The starting design is an antibody Fv that sits mostly against the loops of its target, a bacterial YbhB/YbcL family Raf kinase inhibitor-like protein. Every structure and binding effect described here is computed rather than measured.

Target: MTISSPAFQHNQSIPPKYTCDGANINPPLTISDVPEDGKSLVLIHDDPDAPVGLWIHWLLWNIDPKTTEIPENSIPKGAVEGTTSWKRTGYGGPCPPDGQHRYFFKLYTLDTKLDLPASTEKDELETAMKDSILAKAELIGLYKRR

Starting design: VH: QVQLQESGPGLVKPSETLSLTCTVSGFSIGGNFDHWVRQAPGKGLEWLGVIFIMDSTYYNTPFTSRLTISVDTSKNQFSLKLSSVTAADTAVYYCARSGSDTGVHWGQGTLVTVSS VL: EIVLTQSPDFQSVTPKEKVTITCRASQSVSSYLHWYQQKPDQSPKLLIKHATEPLSGIPSRFSGSGSGTDFTLTINSLEAEDAATYYCQQGNNFPHTFGQGTKLEIK

Structure prediction before any mutation:
Amino acid sequence: MTISSPAFQHNQSIPPKYTCDGANINPPLTISDVPEDGKSLVLIHDDPDAPVGLWIHWLLWNIDPKTTEIPENSIPKGAVEGTTSWKRTGYGGPCPPDGQHRYFFKLYTLDTKLDLPASTEKDELETAMKDSILAKAELIGLYKRR
Amino acid sequence: QVQLQESGPGLVKPSETLSLTCTVSGFSIGGNFDHWVRQAPGKGLEWLGVIFIMDSTYYNTPFTSRLTISVDTSKNQFSLKLSSVTAADTAVYYCARSGSDTGVHWGQGTLVTVSS
Amino acid sequence: EIVLTQSPDFQSVTPKEKVTITCRASQSVSSYLHWYQQKPDQSPKLLIKHATEPLSGIPSRFSGSGSGTDFTLTINSLEAEDAATYYCQQGNNFPHTFGQGTKLEIK
């Protein structure tokens, strides 16, 4: 299983369009080679380099396992957006206060769907996923403020 | 250099609102995490809350009903309001700004005494 | 809420000795554990971020180790100026929490 973006290469800079310095919308994402027995996908977008610890920028679950593309500024059909470290649902783009941070797009294939409300945060989501993960993949983008 | 300075009344009556302002001077770009921390006399550090982009906040659980943190970007200031204070709220109050590579910048702290 | 428990609460130490201070978290904080030094009547000073990364200008005698739930601050050759209270702080989850503190005194 792989996750990539037509907007930036793995370990390369995220364009400002997808950050707090630009339109602050999710980048386009490409997904391939999802396990055939997958029932749903989960996407966790986070920053481990934030000064206040791991910062959650985007949470999605119940993504259709046949999904091959997530267009920019869009939510995959059937998906639920969870509550991020910004205390709201939806994508919040990179906004490091200083330095260059690594921004992870972590993709998981699950053998089940999840019955969780949009108020769900990362820890509860990960607890619900724990014994259902069939595959993992990640895409890393870099961002430094101008 | 980034510098933080707390300001506000040192004495507040019980049941009133404690109000403090932190003025940030020096170089700063957006995306910072601005915290309030307090320390009762002879006690340890207690994290109160943080404010960041788009006025988003997290408050420590005991304070969620009494605490408001706000920012005034035009003045490069952020503020603390703690309502319905008691003697238990007597402490040195610190403001702090955390960055990734620059570490954490702290104000000097200001003692606020709650007394009739 | 993640509780951080430091040990010891207090230690009287001789200069040049090695000092270790431990911090145990009630649940995993990964590497998001930080160490502060606070001298009397001063603001806290960040010594070590992310369990092991000293800040610029921190003397090389200070080091941090650990991950998950068990962390250690080490002072390899104590100086008189190191007399202070030391706090661990976790930033893995909101609310952020501090340990209760470890007071070091000379002698």

Binder residues carry H: for the heavy chain or L: for the light, target residues have no prefix, and numbering is sequential along each chain. CDR-H1 lies against P97 and R145 and reaches P51, V52 and W55. CDR-H2 covers W55 and S85 through K87, CDR-H3 hydrogen-bonds to D98 and H101, and the light chain meets the stretch from P48 to W55. Each step is compared with the baseline, the best design so far.

## Step 1: L:Y32F

Q: How would predicted binding shift if the binder took on L:Y32F?

A: It would likely weaken sharply. This CDR-L1 tyrosine rests against P48, G53 and L54 and hydrogen-bonds to the P48 backbone. Phenylalanine lacks the hydroxyl for that bond, a plausible cause, though the variant cannot be placed reliably.

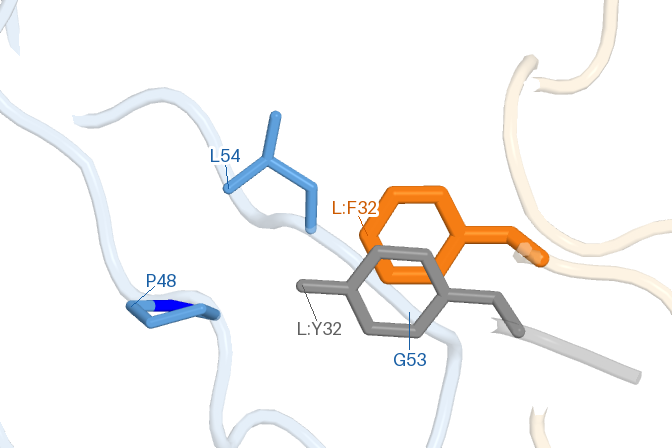
L:Y32F near P48, G53 and L54, with the old side chain gray, the new one orange and target residues blue. Throughout, dashed lines are the polar contacts of just the one model drawn; the description keeps to bonds found in a majority of the models.

## Step 2: H:G31S

Q: Is H:G31S positive, negative or null for predicted affinity?

A: Strongly negative, most likely. The CDR-H1 glycine only grazes C95, P97 and R145. With serine, no dependable binding arrangement emerges, so even a small side chain may be hard to accommodate.

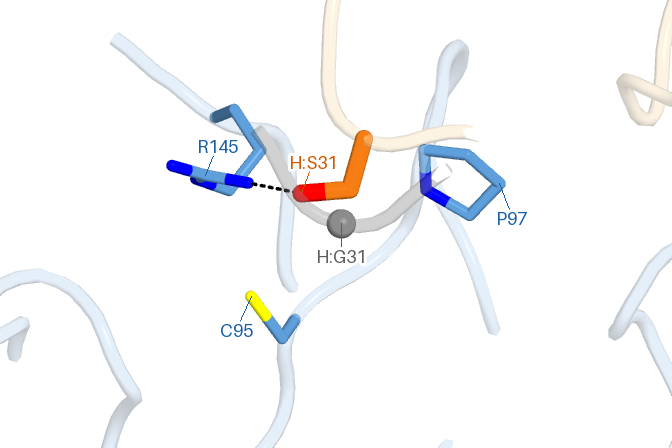
H:G31S with target residues C95, P97 and R145.

## Step 3: H:G31Y

Q: Relative to the baseline, would H:G31Y be expected to raise or lower binding?

A: Lower it greatly, most likely. Tyrosine at the same lightly touching position also leaves the placement uncertain. Since small and large replacements both fare badly, the loop may need glycine's backbone freedom.

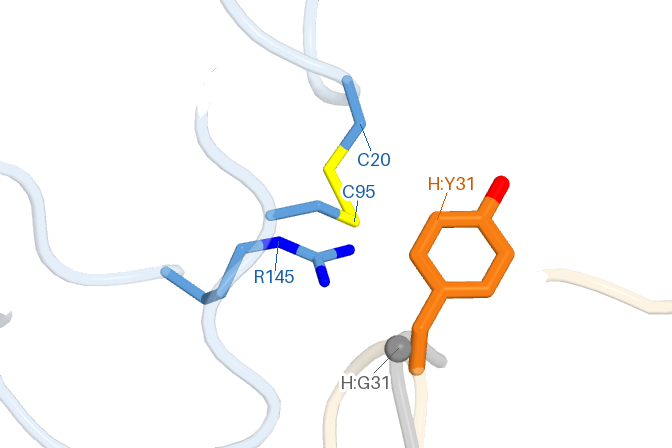
H:G31Y with target residues C20, C95 and R145.

## Step 4: H:G99E

Q: Would you expect H:G99E to destabilise the complex?

A: Yes, the predicted loss is large. This CDR-H3 glycine brushes P51, P97 and D98. Glutamate could bring bulk and negative charge too near D98, but there is no trustworthy pose to confirm that.

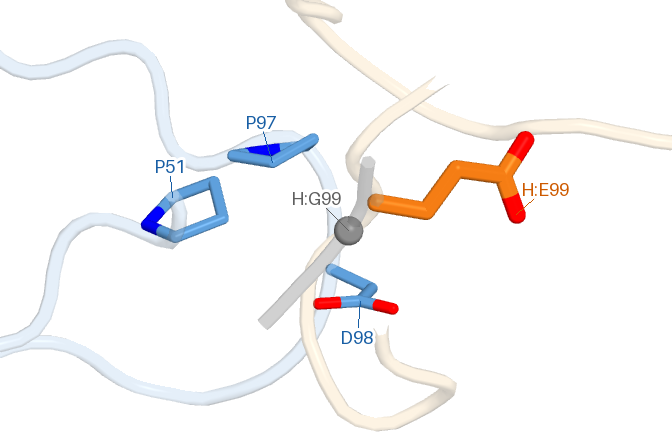
H:G99E laid onto the baseline pose, near P51, P97 and D98.

## Step 5: H:G99Y

Q: Is H:G99Y a substitution I'd regret ordering?

A: Probably; predicted binding gets much worse. Again the variant's position is unresolved. Tyrosine is neutral, so limited room or backbone geometry would explain both results here better than charge alone.

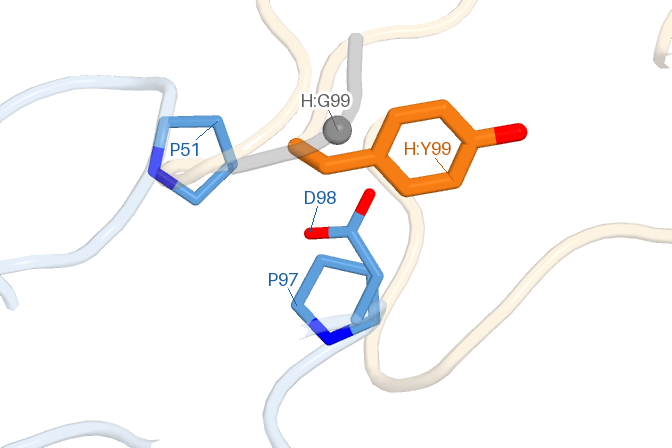
H:G99Y laid onto the baseline pose, near P51, P97 and D98.

## Step 6: L:G91I

Q: How would modelled binding shift with L:G91I?

A: It would probably strengthen greatly. The CDR-L3 glycine hardly reaches V52 and G53, whereas isoleucine settles against V52. That hydrophobic contact seems to outweigh losing the H:T102 side-chain bond to D98 and L:Y32's packing against P48. L:G91I joins the baseline.

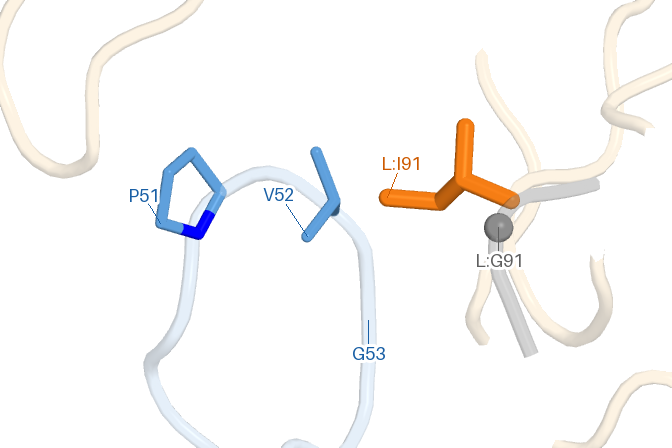
L:G91I with target residues P51, V52 and G53.

## Step 7: H:F52Y and H:D101E

Q: How would you rate H:F52Y plus H:D101E for predicted affinity?

A: Positive, most likely. In CDR-H2, tyrosine keeps the ring contacts with W55 and W86 and adds a hydrogen bond to the C95 backbone. In CDR-H3, glutamate keeps its backbone bond to D98 and reaches G99, apparently easing the close approach of negative charges. Elsewhere, H:T102 regains its D98 bond and H:Y58 meets W55, while H:I53 leaves W86. Both substitutions enter the baseline, and neither can be credited alone.

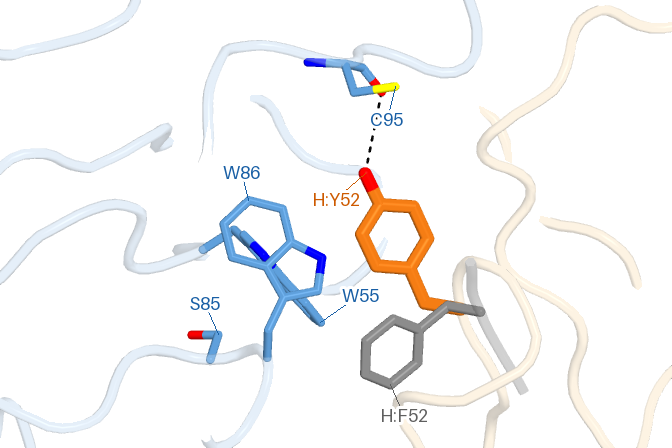
H:F52Y with target residues W55, S85, W86 and C95.

## Step 8: H:E101H

Q: Would H:E101H be expected to raise or lower binding relative to the baseline?

A: Lower it, most likely. Glutamate bonds through its backbone to D98 and rests against G99; histidine only skims both. H:I29 and H:G30 also lose contacts with R145, suggesting the disturbance spreads beyond CDR-H3.

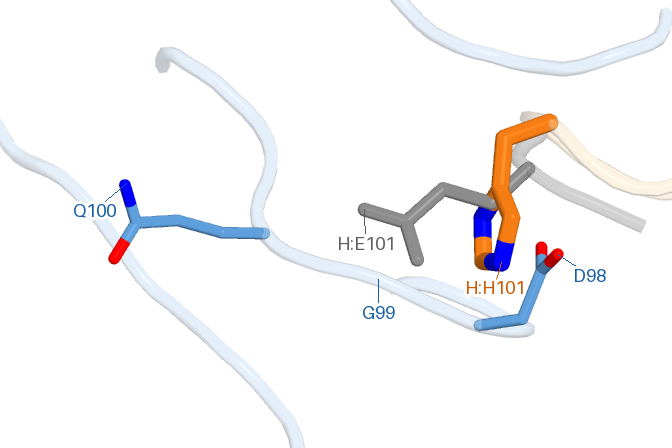
H:E101H with target residues D98, G99 and Q100.

## Step 9: H:G30Q and H:E101H

Q: Would you expect H:G30Q together with H:E101H to destabilise the complex?

A: Yes, it is likely much less stable. Glutamine in CDR-H1 loses glycine's backbone bond to R145. Histidine still touches G99, but it and H:T102 stop hydrogen-bonding to D98. The drop exceeds that for H:E101H alone, suggesting H:G30Q adds a cost.

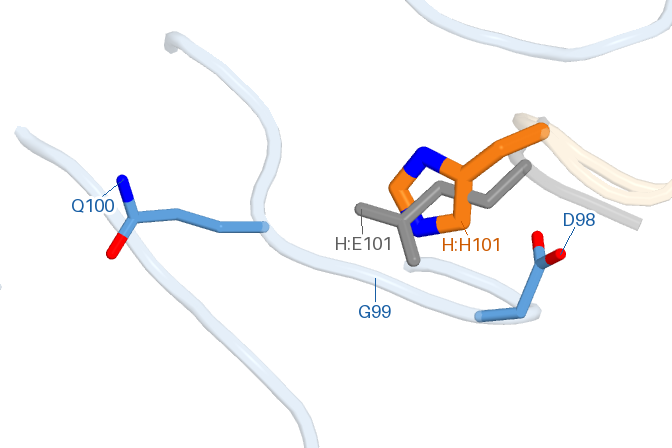
H:E101H, one of the pair, with D98, G99 and Q100.

## Step 10: H:Y58N

Q: Would I regret ordering H:Y58N?

A: Probably; binding is predicted to worsen. The CDR-H2 tyrosine lies against W55 and K87 and hydrogen-bonds to the S85 backbone, while asparagine merely grazes K87. H:Y52 switches its bond from C95 to S85, which apparently cannot make up for the missing ring.

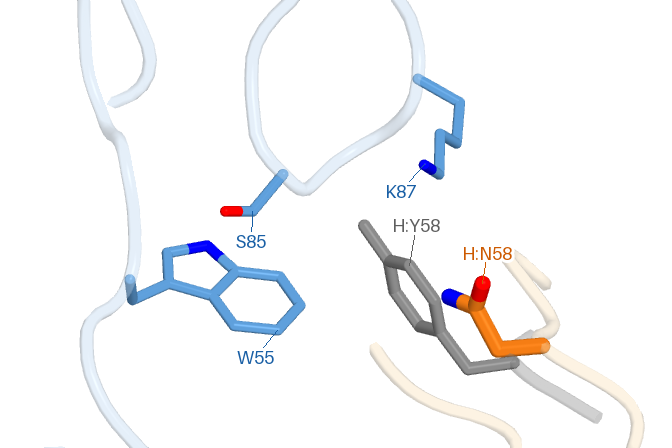
H:Y58N with target residues W55, S85 and K87.

## Step 11: H:M54F

Q: How would predicted binding change if the binder took on H:M54F?

A: It would probably strengthen. The CDR-H2 methionine has no lasting target contact, but phenylalanine lies against W86 and R88, whose indole and guanidinium groups suit an aromatic partner. H:I29 also gains contacts with R145 and R146, and H:I53 with C95. H:M54F is carried forward.

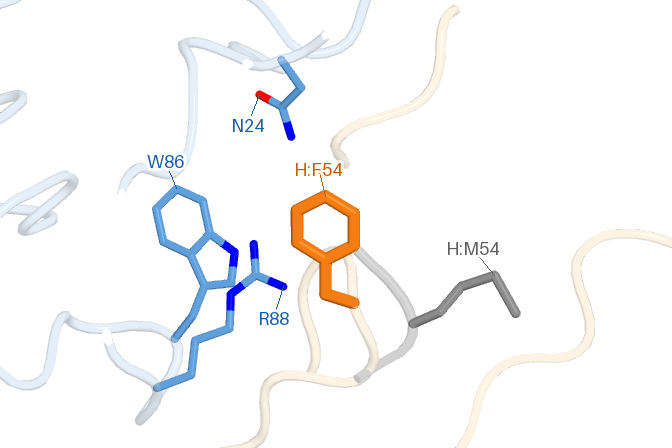
H:M54F near N24, W86 and R88, with the old binder laid onto the new pose.

## Step 12: H:S100E

Q: Does H:S100E rate as positive, negative or null for computed affinity?

A: Negative, most likely. The CDR-H3 serine nestles against P51 and H101, its hydroxyl bonding to D98 and H101. Glutamate keeps only the bond from its own backbone to D98 and leans against D49. It seems too long, and its charge is ill suited to these acidic neighbours.

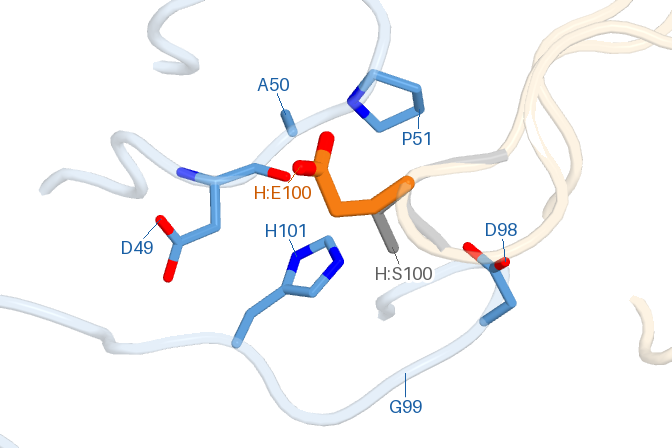
H:S100E with target residues including D49, P51, D98 and H101.

## Step 13: H:Y52I and H:G99F

Q: Against the baseline, would H:Y52I with H:G99F be predicted to raise or lower binding?

A: Lower it sharply, most likely. Isoleucine still contacts W55 and W86 but cannot make tyrosine's bond to C95. Phenylalanine presses against D98, which glycine only brushes, and H:T102 loses its backbone bond there. Either substitution, or both, could be responsible.

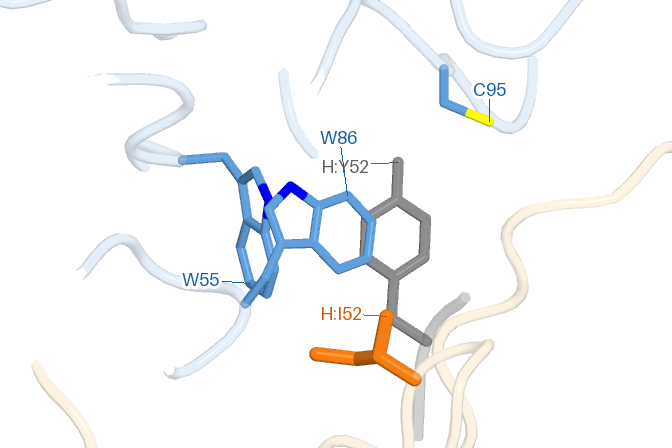
H:Y52I with target residues W55, W86 and C95.

## Step 14: H:F54S

Q: Would you expect H:F54S to destabilise the complex?

A: Yes, it is likely destabilised. Serine gives up the ring's contacts with W86 and R88, and H:I29 releases R145 and R146. Like methionine, serine finds no steady partner, which supports a role for the ring.

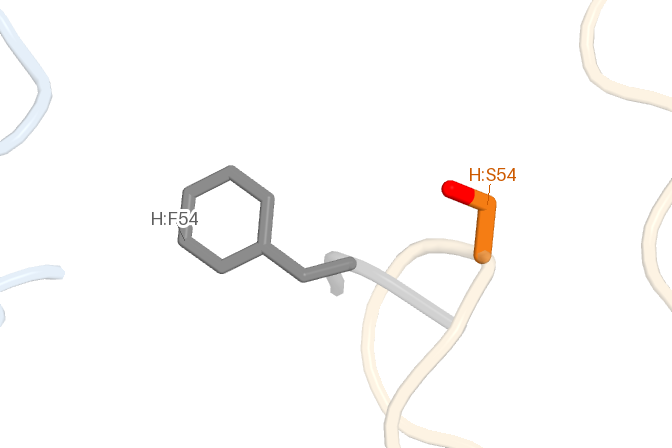
H:F54S, with the old binder laid onto the new pose and no target residue close enough to draw.

## Step 15: H:G30N and H:H35F

Q: Is H:G30N with H:H35F an order I'd regret?

A: Probably; computed binding is far worse. In CDR-H1, glycine's backbone bond to R145 and histidine's faint contact with V52 both disappear, and neither replacement engages the target steadily. H:I29 also loses R145 and R146. The two substitutions' effects cannot be separated.

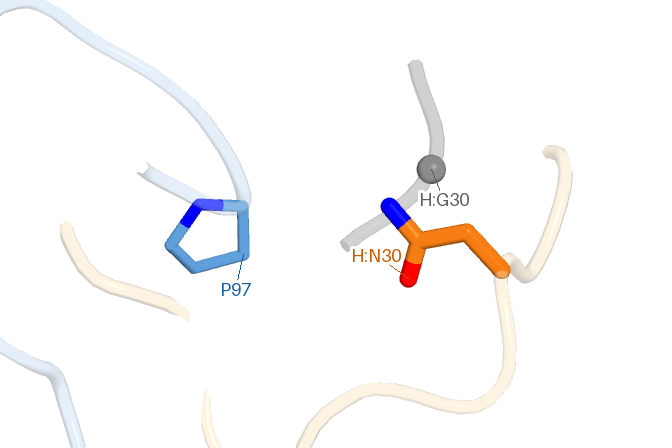
H:G30N near P97, with the old binder laid onto the new pose.

## What the target favours

The best design in this series carries L:G91I, H:F52Y, H:D101E and H:M54F. It is predicted to bind far better than the start, with a confidently modelled interface.

Final design: VH: QVQLQESGPGLVKPSETLSLTCTVSGFSIGGNFDHWVRQAPGKGLEWLGVIYIFDSTYYNTPFTSRLTISVDTSKNQFSLKLSSVTAADTAVYYCARSGSETGVHWGQGTLVTVSS VL: EIVLTQSPDFQSVTPKEKVTITCRASQSVSSYLHWYQQKPDQSPKLLIKHATEPLSGIPSRFSGSGSGTDFTLTINSLEAEDAATYYCQQINNFPHTFGQGTKLEIK

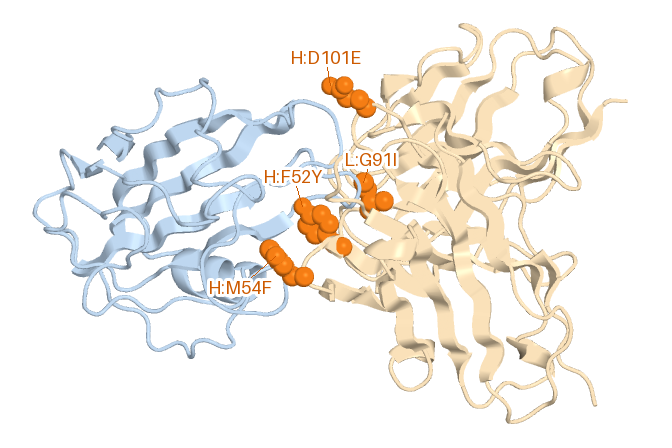
The final complex, with the target pale blue, the binder pale orange and side chains that differ from the start as orange spheres.

The predictions favour hydrophobic cover for V52 and W55, supplied by L:I91, L:F94 and H:F33. Along S85 through R88 they favour aromatic rings at H:Y52, H:F54 and H:Y58. Tyrosine appears best where its hydroxyl can reach the target backbone: L:Y32 at P48, H:Y58 at S85 and, less certainly because it never changes alone, H:Y52 at C95.

Around D98, they favour a hydrogen-bond network built from the small hydroxyl side chains of H:S100 and H:T102 and the loop's backbone, with H:E101 preferred to histidine. At R145, the backbones of H:I29 and H:G30 make the hydrogen bonds.

They argue against shrinking H:F54 or H:Y58, removing the L:Y32 hydroxyl, or replacing H:S100 with a long acidic side chain. They also favour keeping H:G31, H:G99 and probably H:G30 as glycine: a lightly touching glycine may offer room for a side chain, as L:G91 does, but sparse contact alone does not show that one will fit.